# Substitutions in a minibinder against a dinitrogenase iron-molybdenum cofactor biosynthesis domain

The target is a dinitrogenase iron-molybdenum cofactor biosynthesis domain-containing protein.

Target sequence: MKIAVSATGQNKESILDRRFGRCDYFLIFDTENGEVKAIGNNGVLSGGGAGIAAASQVIEENAEAIITGNLGPNAFELIEKAGIKSYSCVELPAFKAVEMLKENQLTEINTSGNAHNGMK

Starting binder sequence: MSRILRRLIRELREDFEFFVQTMSDAADVARNPLGLSPEEVRDYIEGQPQKALVVLKIMAIKIRKAREEMARQ

Folding the sequences together gives this model.
Amino acid sequence: MKIAVSATGQNKESILDRRFGRCDYFLIFDTENGEVKAIGNNGVLSGGGAGIAAASQVIEENAEAIITGNLGPNAFELIEKAGIKSYSCVELPAFKAVEMLKENQLTEINTSGNAHNGMK
Amino acid sequence: MSRILRRLIRELREDFEFFVQTMSDAADVARNPLGLSPEEVRDYIEGQPQKALVVLKIMAIKIRKAREEMARQ
């Protein structure tokens, strides 16, 4: 299972960045072989499309789940359309966020169950 | 028709409808139902083509995964 974490640095111990579109790195954890890959967030270079560009990168890595803090509406729509589940987490080392997800300790980011303000 | 292919066709239809809606959202936001500033309206409108292109990428990825899944059958 590939899990993408928005992070402040390139190492698995780097702190989770709660800003999905504006983080410096995505850390791609492969839970089957224990590998971690760091990719720089190309979206940080984009003006108004940072969340869109970030979502595109994570989708291209074949992530099955995302751990971050917040998702903008454009990023959430694309991630949901790609069939990727997203989770909210507090700032802690990225590898610990992955452990918490494996133990079902993270809250899924969900726009359909909590907001019914004609946004459909 | 296989289960894999039926699922793919359904998802591609849904993705194409989303793509069309994404391209048309600029007109809806231009009426500004959310009370956005002029700058916010412009930023949203300018992002829609980029978002639509990512939707096409998602469709391509789903086709590739379905082809791989069928090859394992």

All structures and binding changes described here are computed predictions, not measurements.

## 1. F18Q

The F18Q substitution is predicted to reduce affinity for the target sharply. In the starting design, F18 on the binder's first helix lies against target E77 and K81, whereas the variant has no reliable bound pose. Glutamine probably cannot replace the ring's broad nonpolar contact with the stems of these charged side chains. The starting design remains the incumbent.

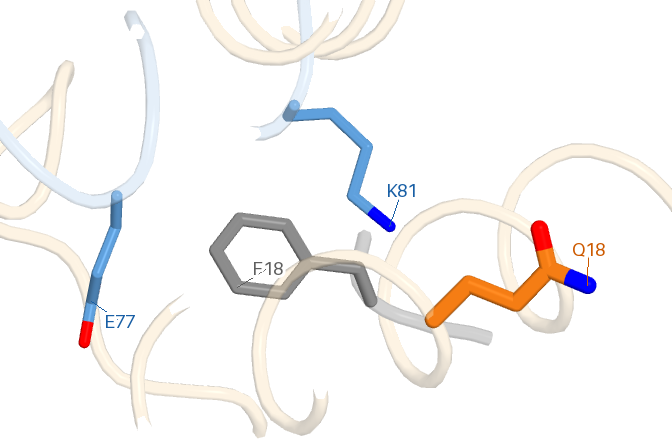
F18Q overlaid on the earlier pose, with the old side chain gray, the new one orange, and target E77 and K81 blue. Each close-up shows one of several predicted models, with close polar atoms joined by dashes; the text follows the consensus of the predictions, so the two can differ.

## 2. G47F and I58E

The G47F/I58E variant should bind the target far less tightly than the incumbent. On the binder's second helix, G47 grazes target I52, while I58 nestles among target I59, L78, K81 and A82. The variant cannot be placed with confidence and is dropped. Burying a carboxylate in that largely nonpolar patch is a plausible cause, but the two substitutions are not separated.

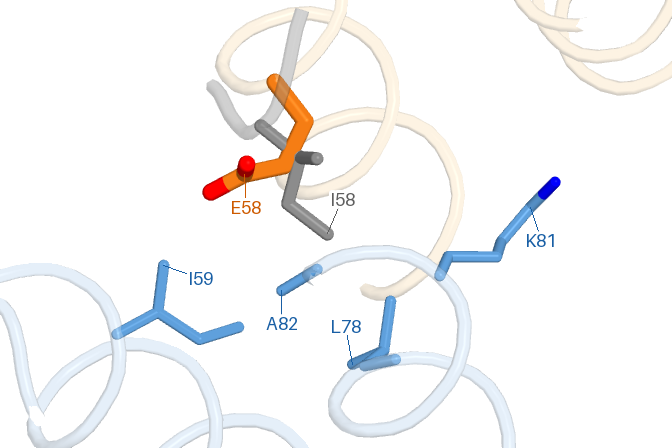
I58E with target I59, L78, K81 and A82.

## 3. G47Q

With G47Q, affinity for the target is expected to increase greatly. Where glycine only brushes target I52, glutamine packs against target G48 and I52 and hydrogen-bonds to the G48 backbone and to N74. Its length and amide group appear to bridge a gap to these polar partners. This variant becomes the incumbent.

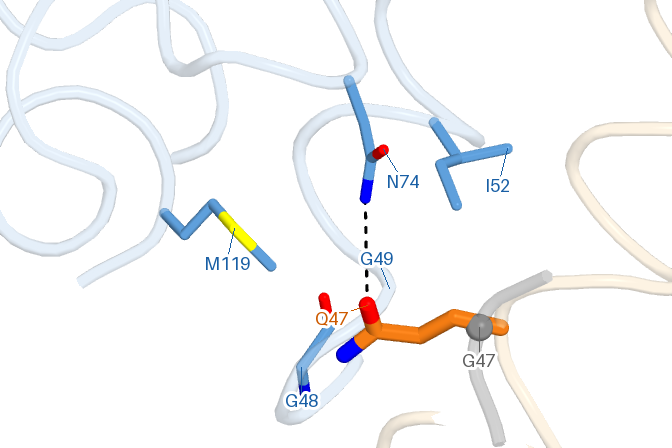
G47Q with target G48, G49, I52, N74 and M119.

## 4. A27P

The A27P substitution greatly reduces predicted affinity. A27, in the binder's first helix, has no stable target contact, yet the variant loses its defined binding mode. Proline lacks a backbone amide hydrogen and probably distorts the helix, harming the interface indirectly. Alanine is retained.

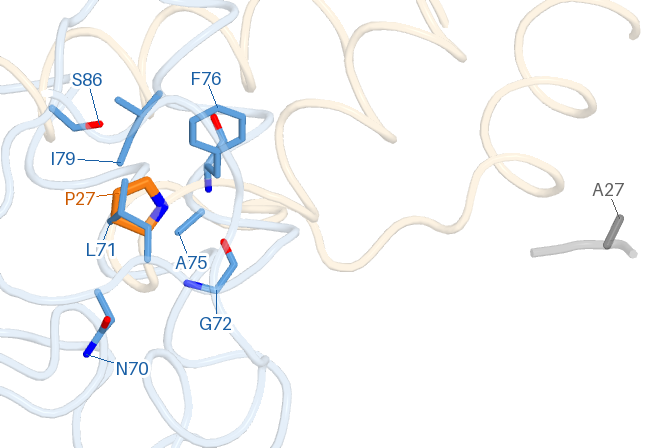
A27P overlaid on the earlier pose, with target residues including N70, L71, A75 and F76.

## 5. R64K

The R64K variant should bind about as well as the incumbent. R64, in the binder's second helix, hydrogen-bonds to N62 in a target loop, while lysine finds no lasting partner. That bond therefore seems dispensable, at least when a long, positive side chain remains. The incumbent is unchanged.

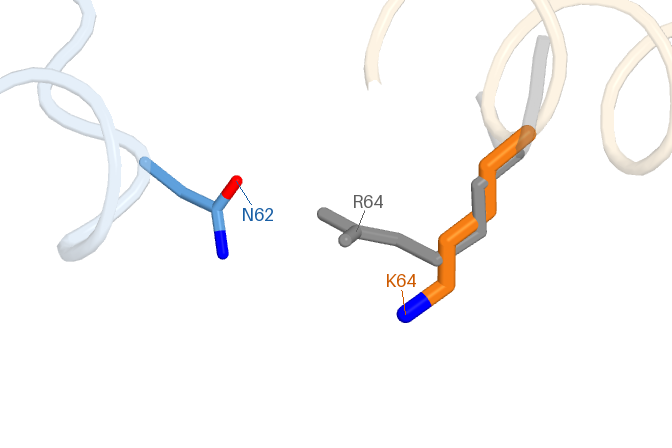
R64K with target N62.

## 6. F18R

With F18R, predicted affinity falls steeply. The ring's packing against target E77 and K81 gives way to an uncertain pose, even though arginine could in principle pair with E77. Together with F18Q, this suggests that the site favors a nonpolar surface over polar groups. The binder keeps F18.

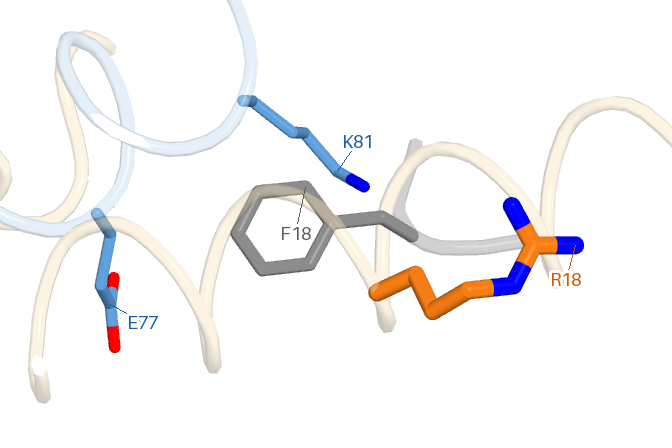
F18R overlaid on the earlier pose, with target E77 and K81.

## 7. P49L and K65E

The P49L and K65E substitutions together reduce modelled affinity. In the binder's second helix, neither residue at position 49 steadily engages the target, and glutamate loses the marginal contact of K65 with target N62. Binder K51 also loses its packing against target N74 and its salt bridge to E77. This indirect change may explain the decline, but it cannot be assigned to either substitution, and neither is kept.

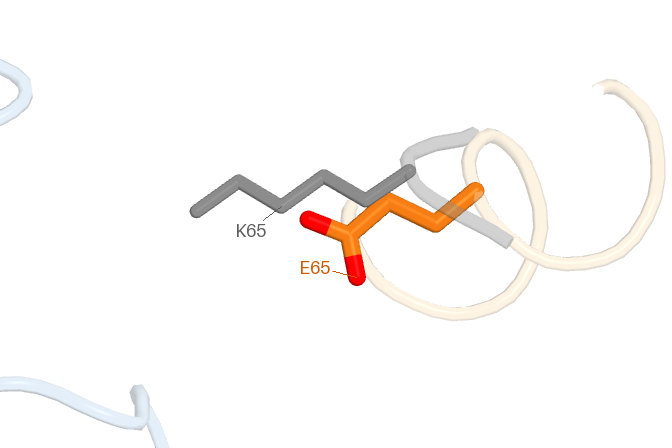
K65E with the old binder overlaid on the new pose and no target residue close enough to draw.

## 8. R64L

The R64L variant should bind much less tightly than the incumbent. Leucine cannot make arginine's hydrogen bond to target N62, and no dependable pose emerges. Because lysine loses the same bond without penalty, the cost more likely comes from removing positive charge or polarity. The binder retains R64.

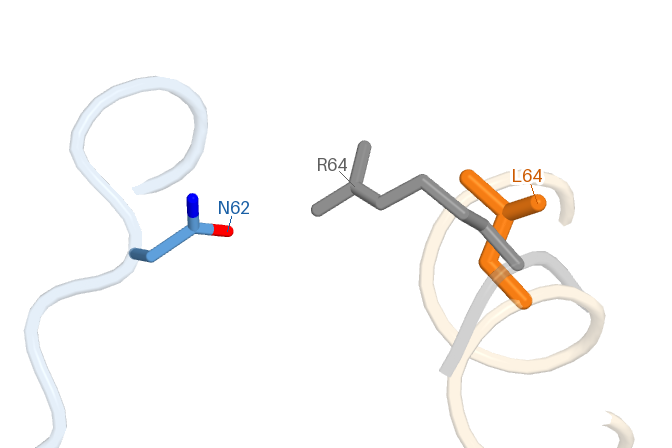
R64L with target N62.

## 9. S24K and D28E

With S24K and D28E, affinity is expected to stay about the same. Both positions lie in the binder's first helix and lack persistent target contacts before and after. Binder Q50 stops packing against target I52, at no evident net cost. The pair is not carried forward.

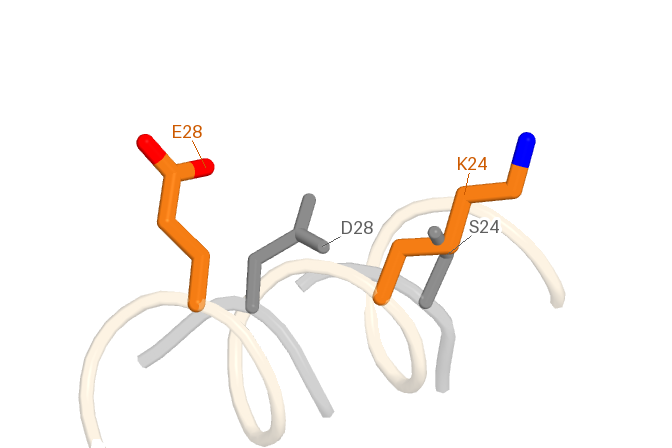
S24K and D28E, with no target residue near enough to show.

## 10. Q50V and V54H

The Q50V and V54H substitutions are predicted to reduce affinity severely. In the incumbent's second helix, Q50 rests on target I52, and V54 fits against target S56 and L78. The variant has no well-defined placement and is discarded. A larger, more polar histidine may crowd the valine's site, although shortening residue 50 could also contribute.

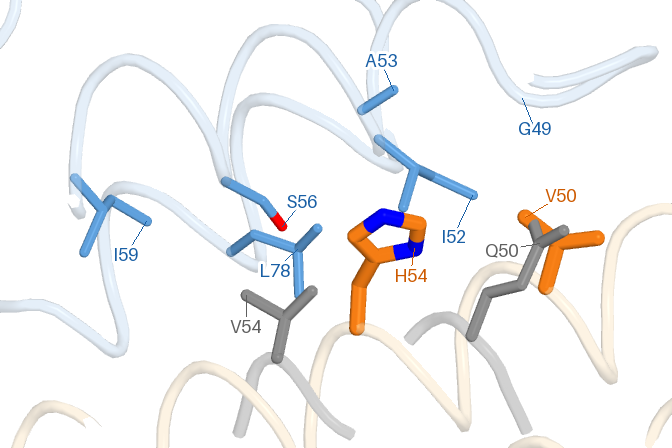
V54H and Q50V with target G49, I52, A53, S56, I59 and L78.

## 11. K62G

The K62G variant should bind far more weakly than the incumbent. K62, in the binder's second helix, hydrogen-bonds to the backbone of target K81, and with glycine the pose becomes unreliable. Glycine both removes the donor side chain and tends to loosen helices, so either effect may be responsible. Lysine stays.

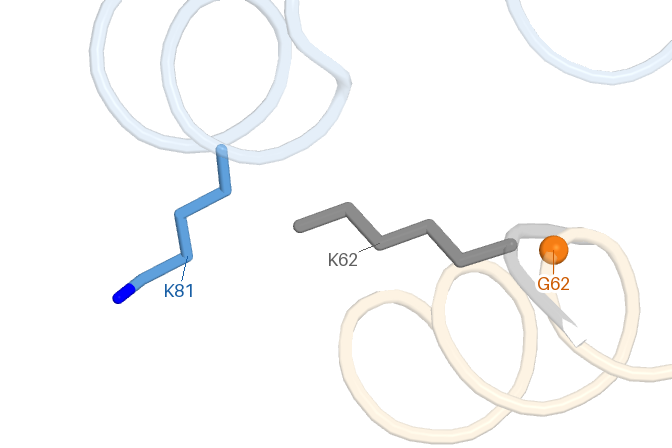
K62G with target K81.

## 12. K51F

With K51F, computed affinity decreases greatly. K51, in the binder's second helix, packs against target I52, N74 and L78, hydrogen-bonds to N74 and forms a salt bridge with E77. Phenylalanine packs against all four residues but makes neither polar interaction. Packing alone thus appears insufficient here, and the incumbent stands.

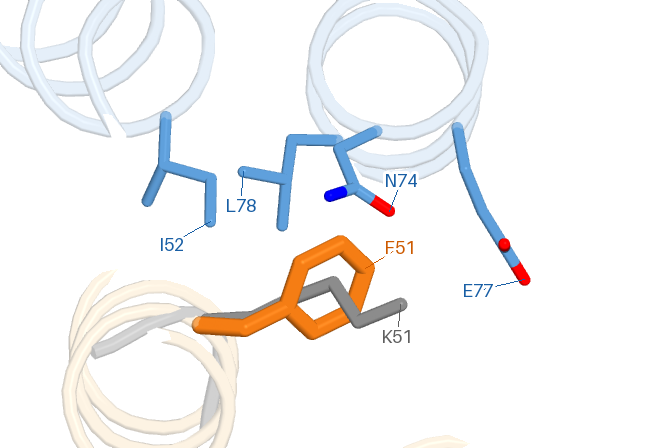
K51F with target I52, N74, E77 and L78.

## 13. K62E

The K62E substitution strongly reduces predicted affinity. Glutamate cannot donate lysine's hydrogen bond to the target K81 backbone, and the complex is no longer modelled with confidence. Since glutamate suits helices better than glycine does, the missing positive donor is the simplest explanation for both results. The binder keeps K62.

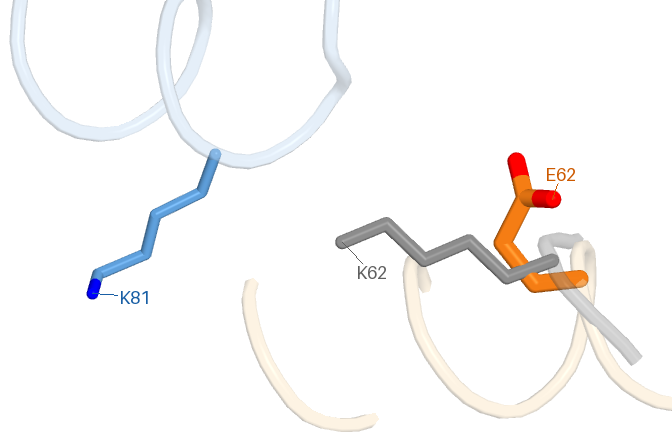
K62E with target K81.

## 14. L36R and Y44F

The L36R/Y44F variant should bind the target more tightly than the incumbent. Position 36 lies in the binder's loop and position 44 in its second helix. Neither makes a steady target contact before or after, so the contacts do not explain the gain, and neither substitution can be credited alone. Both pass into the new incumbent.

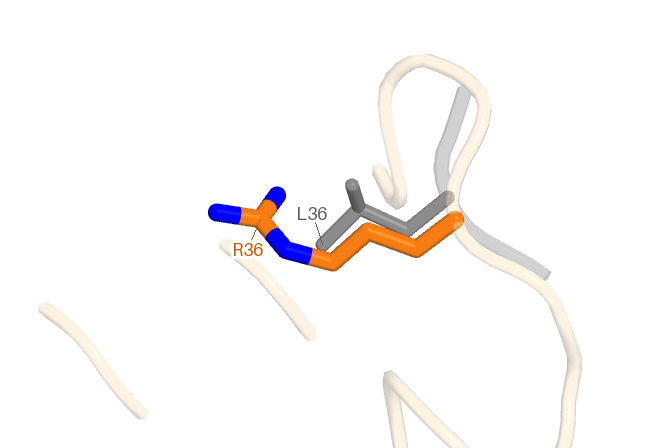
L36R, with no target residue close enough to draw.

## 15. R31L

With R31L, affinity is predicted to remain essentially unchanged. Neither arginine nor leucine at this position in the binder's first helix holds a contact with the target, which probably explains why losing the charge is tolerated. The substitution is not adopted.

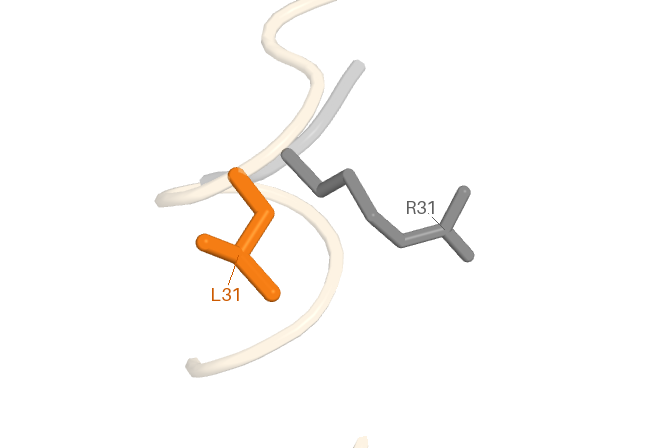
R31L, with no target residue near enough to show.

## 16. D15A and R64K

The D15A and R64K substitutions together greatly reduce modelled affinity. In the incumbent, D15 on the first helix forms a salt bridge with target K81, and R64 hydrogen-bonds to target N62. The variant lacks a convincing pose. Because R64K alone is neutral in variant 5, the lost salt bridge is the likelier cause, though D15A is not tested alone. The incumbent is retained.

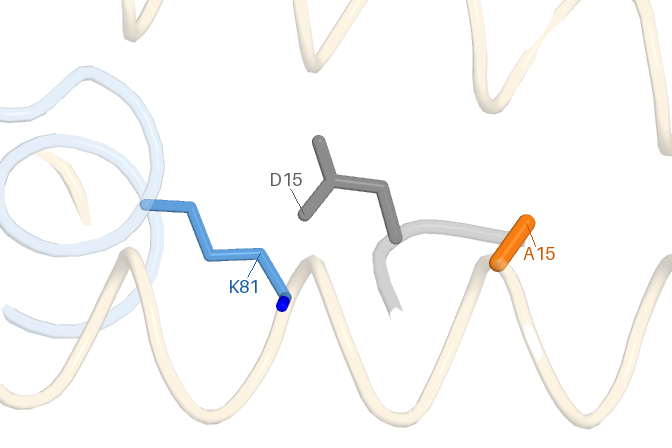
D15A overlaid on the earlier pose, with target K81.

## 17. R64K and K65R

The R64K/K65R variant should bind about as well as the incumbent. Binder position 64 again loses its hydrogen bond to target N62, while R65 gains one to the target A82 backbone, where K65 has no stable contact. Binder Q47 also loses its packing against target G49. These changes may offset one another or each matter little, and the pair is not kept.

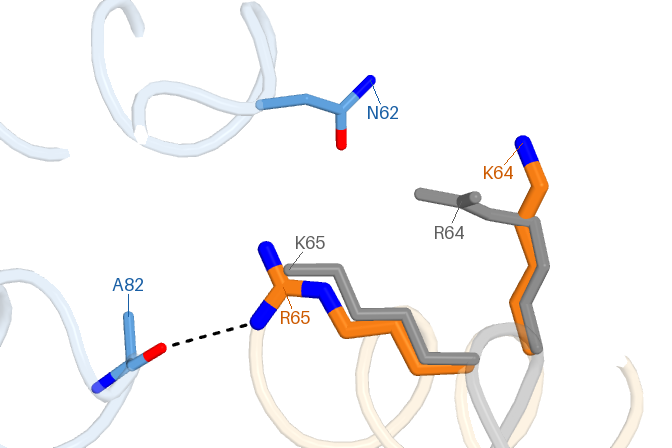
K65R and R64K with target N62 and A82.

## Final design and interface preferences

The best design is variant 14, which carries G47Q, L36R and Y44F. It is predicted to bind far more tightly than the starting design, and its interface is modelled with confidence.

Final binder sequence: MSRILRRLIRELREDFEFFVQTMSDAADVARNPLGRSPEEVRDFIEQQPQKALVVLKIMAIKIRKAREEMARQ

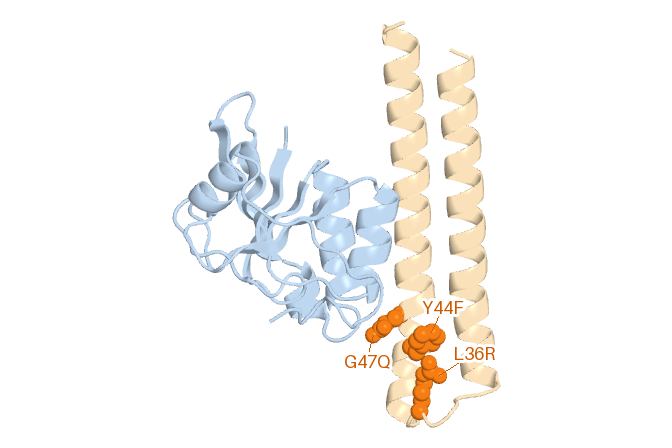
The final complex, with the target pale blue, the binder pale orange, and side chains that differ from the start as orange spheres.

The predictions favor a nonpolar center bordered by polar contacts. Binder V54 and I58 supply aliphatic side chains around target L78, although both are varied only in paired substitutions. Binder F18 lays an aromatic ring against target E77 and K81. Glutamine at binder position 47 gives the clearest gain; in the final design it packs against target G49 and I52, without the hydrogen bonds seen in variant 3.

Around this center, the favored binder has lysine at 51 for target N74 and E77, lysine at 62 for the target K81 backbone, and probably an acid at 15 for the K81 side chain. Position 64 accepts arginine or lysine. Binder Q50 touches target I52, and binder K57, which is never varied, bonds to target S56 and E60.

The predictions disfavor polar replacements at binder position 18, nonpolar ones at 51 or 64, loss of the donor at 62, and proline at 27 in the first helix. Less directly, they also argue against removing the acid at 15, adding bulk at 54 or placing a negative charge at 58.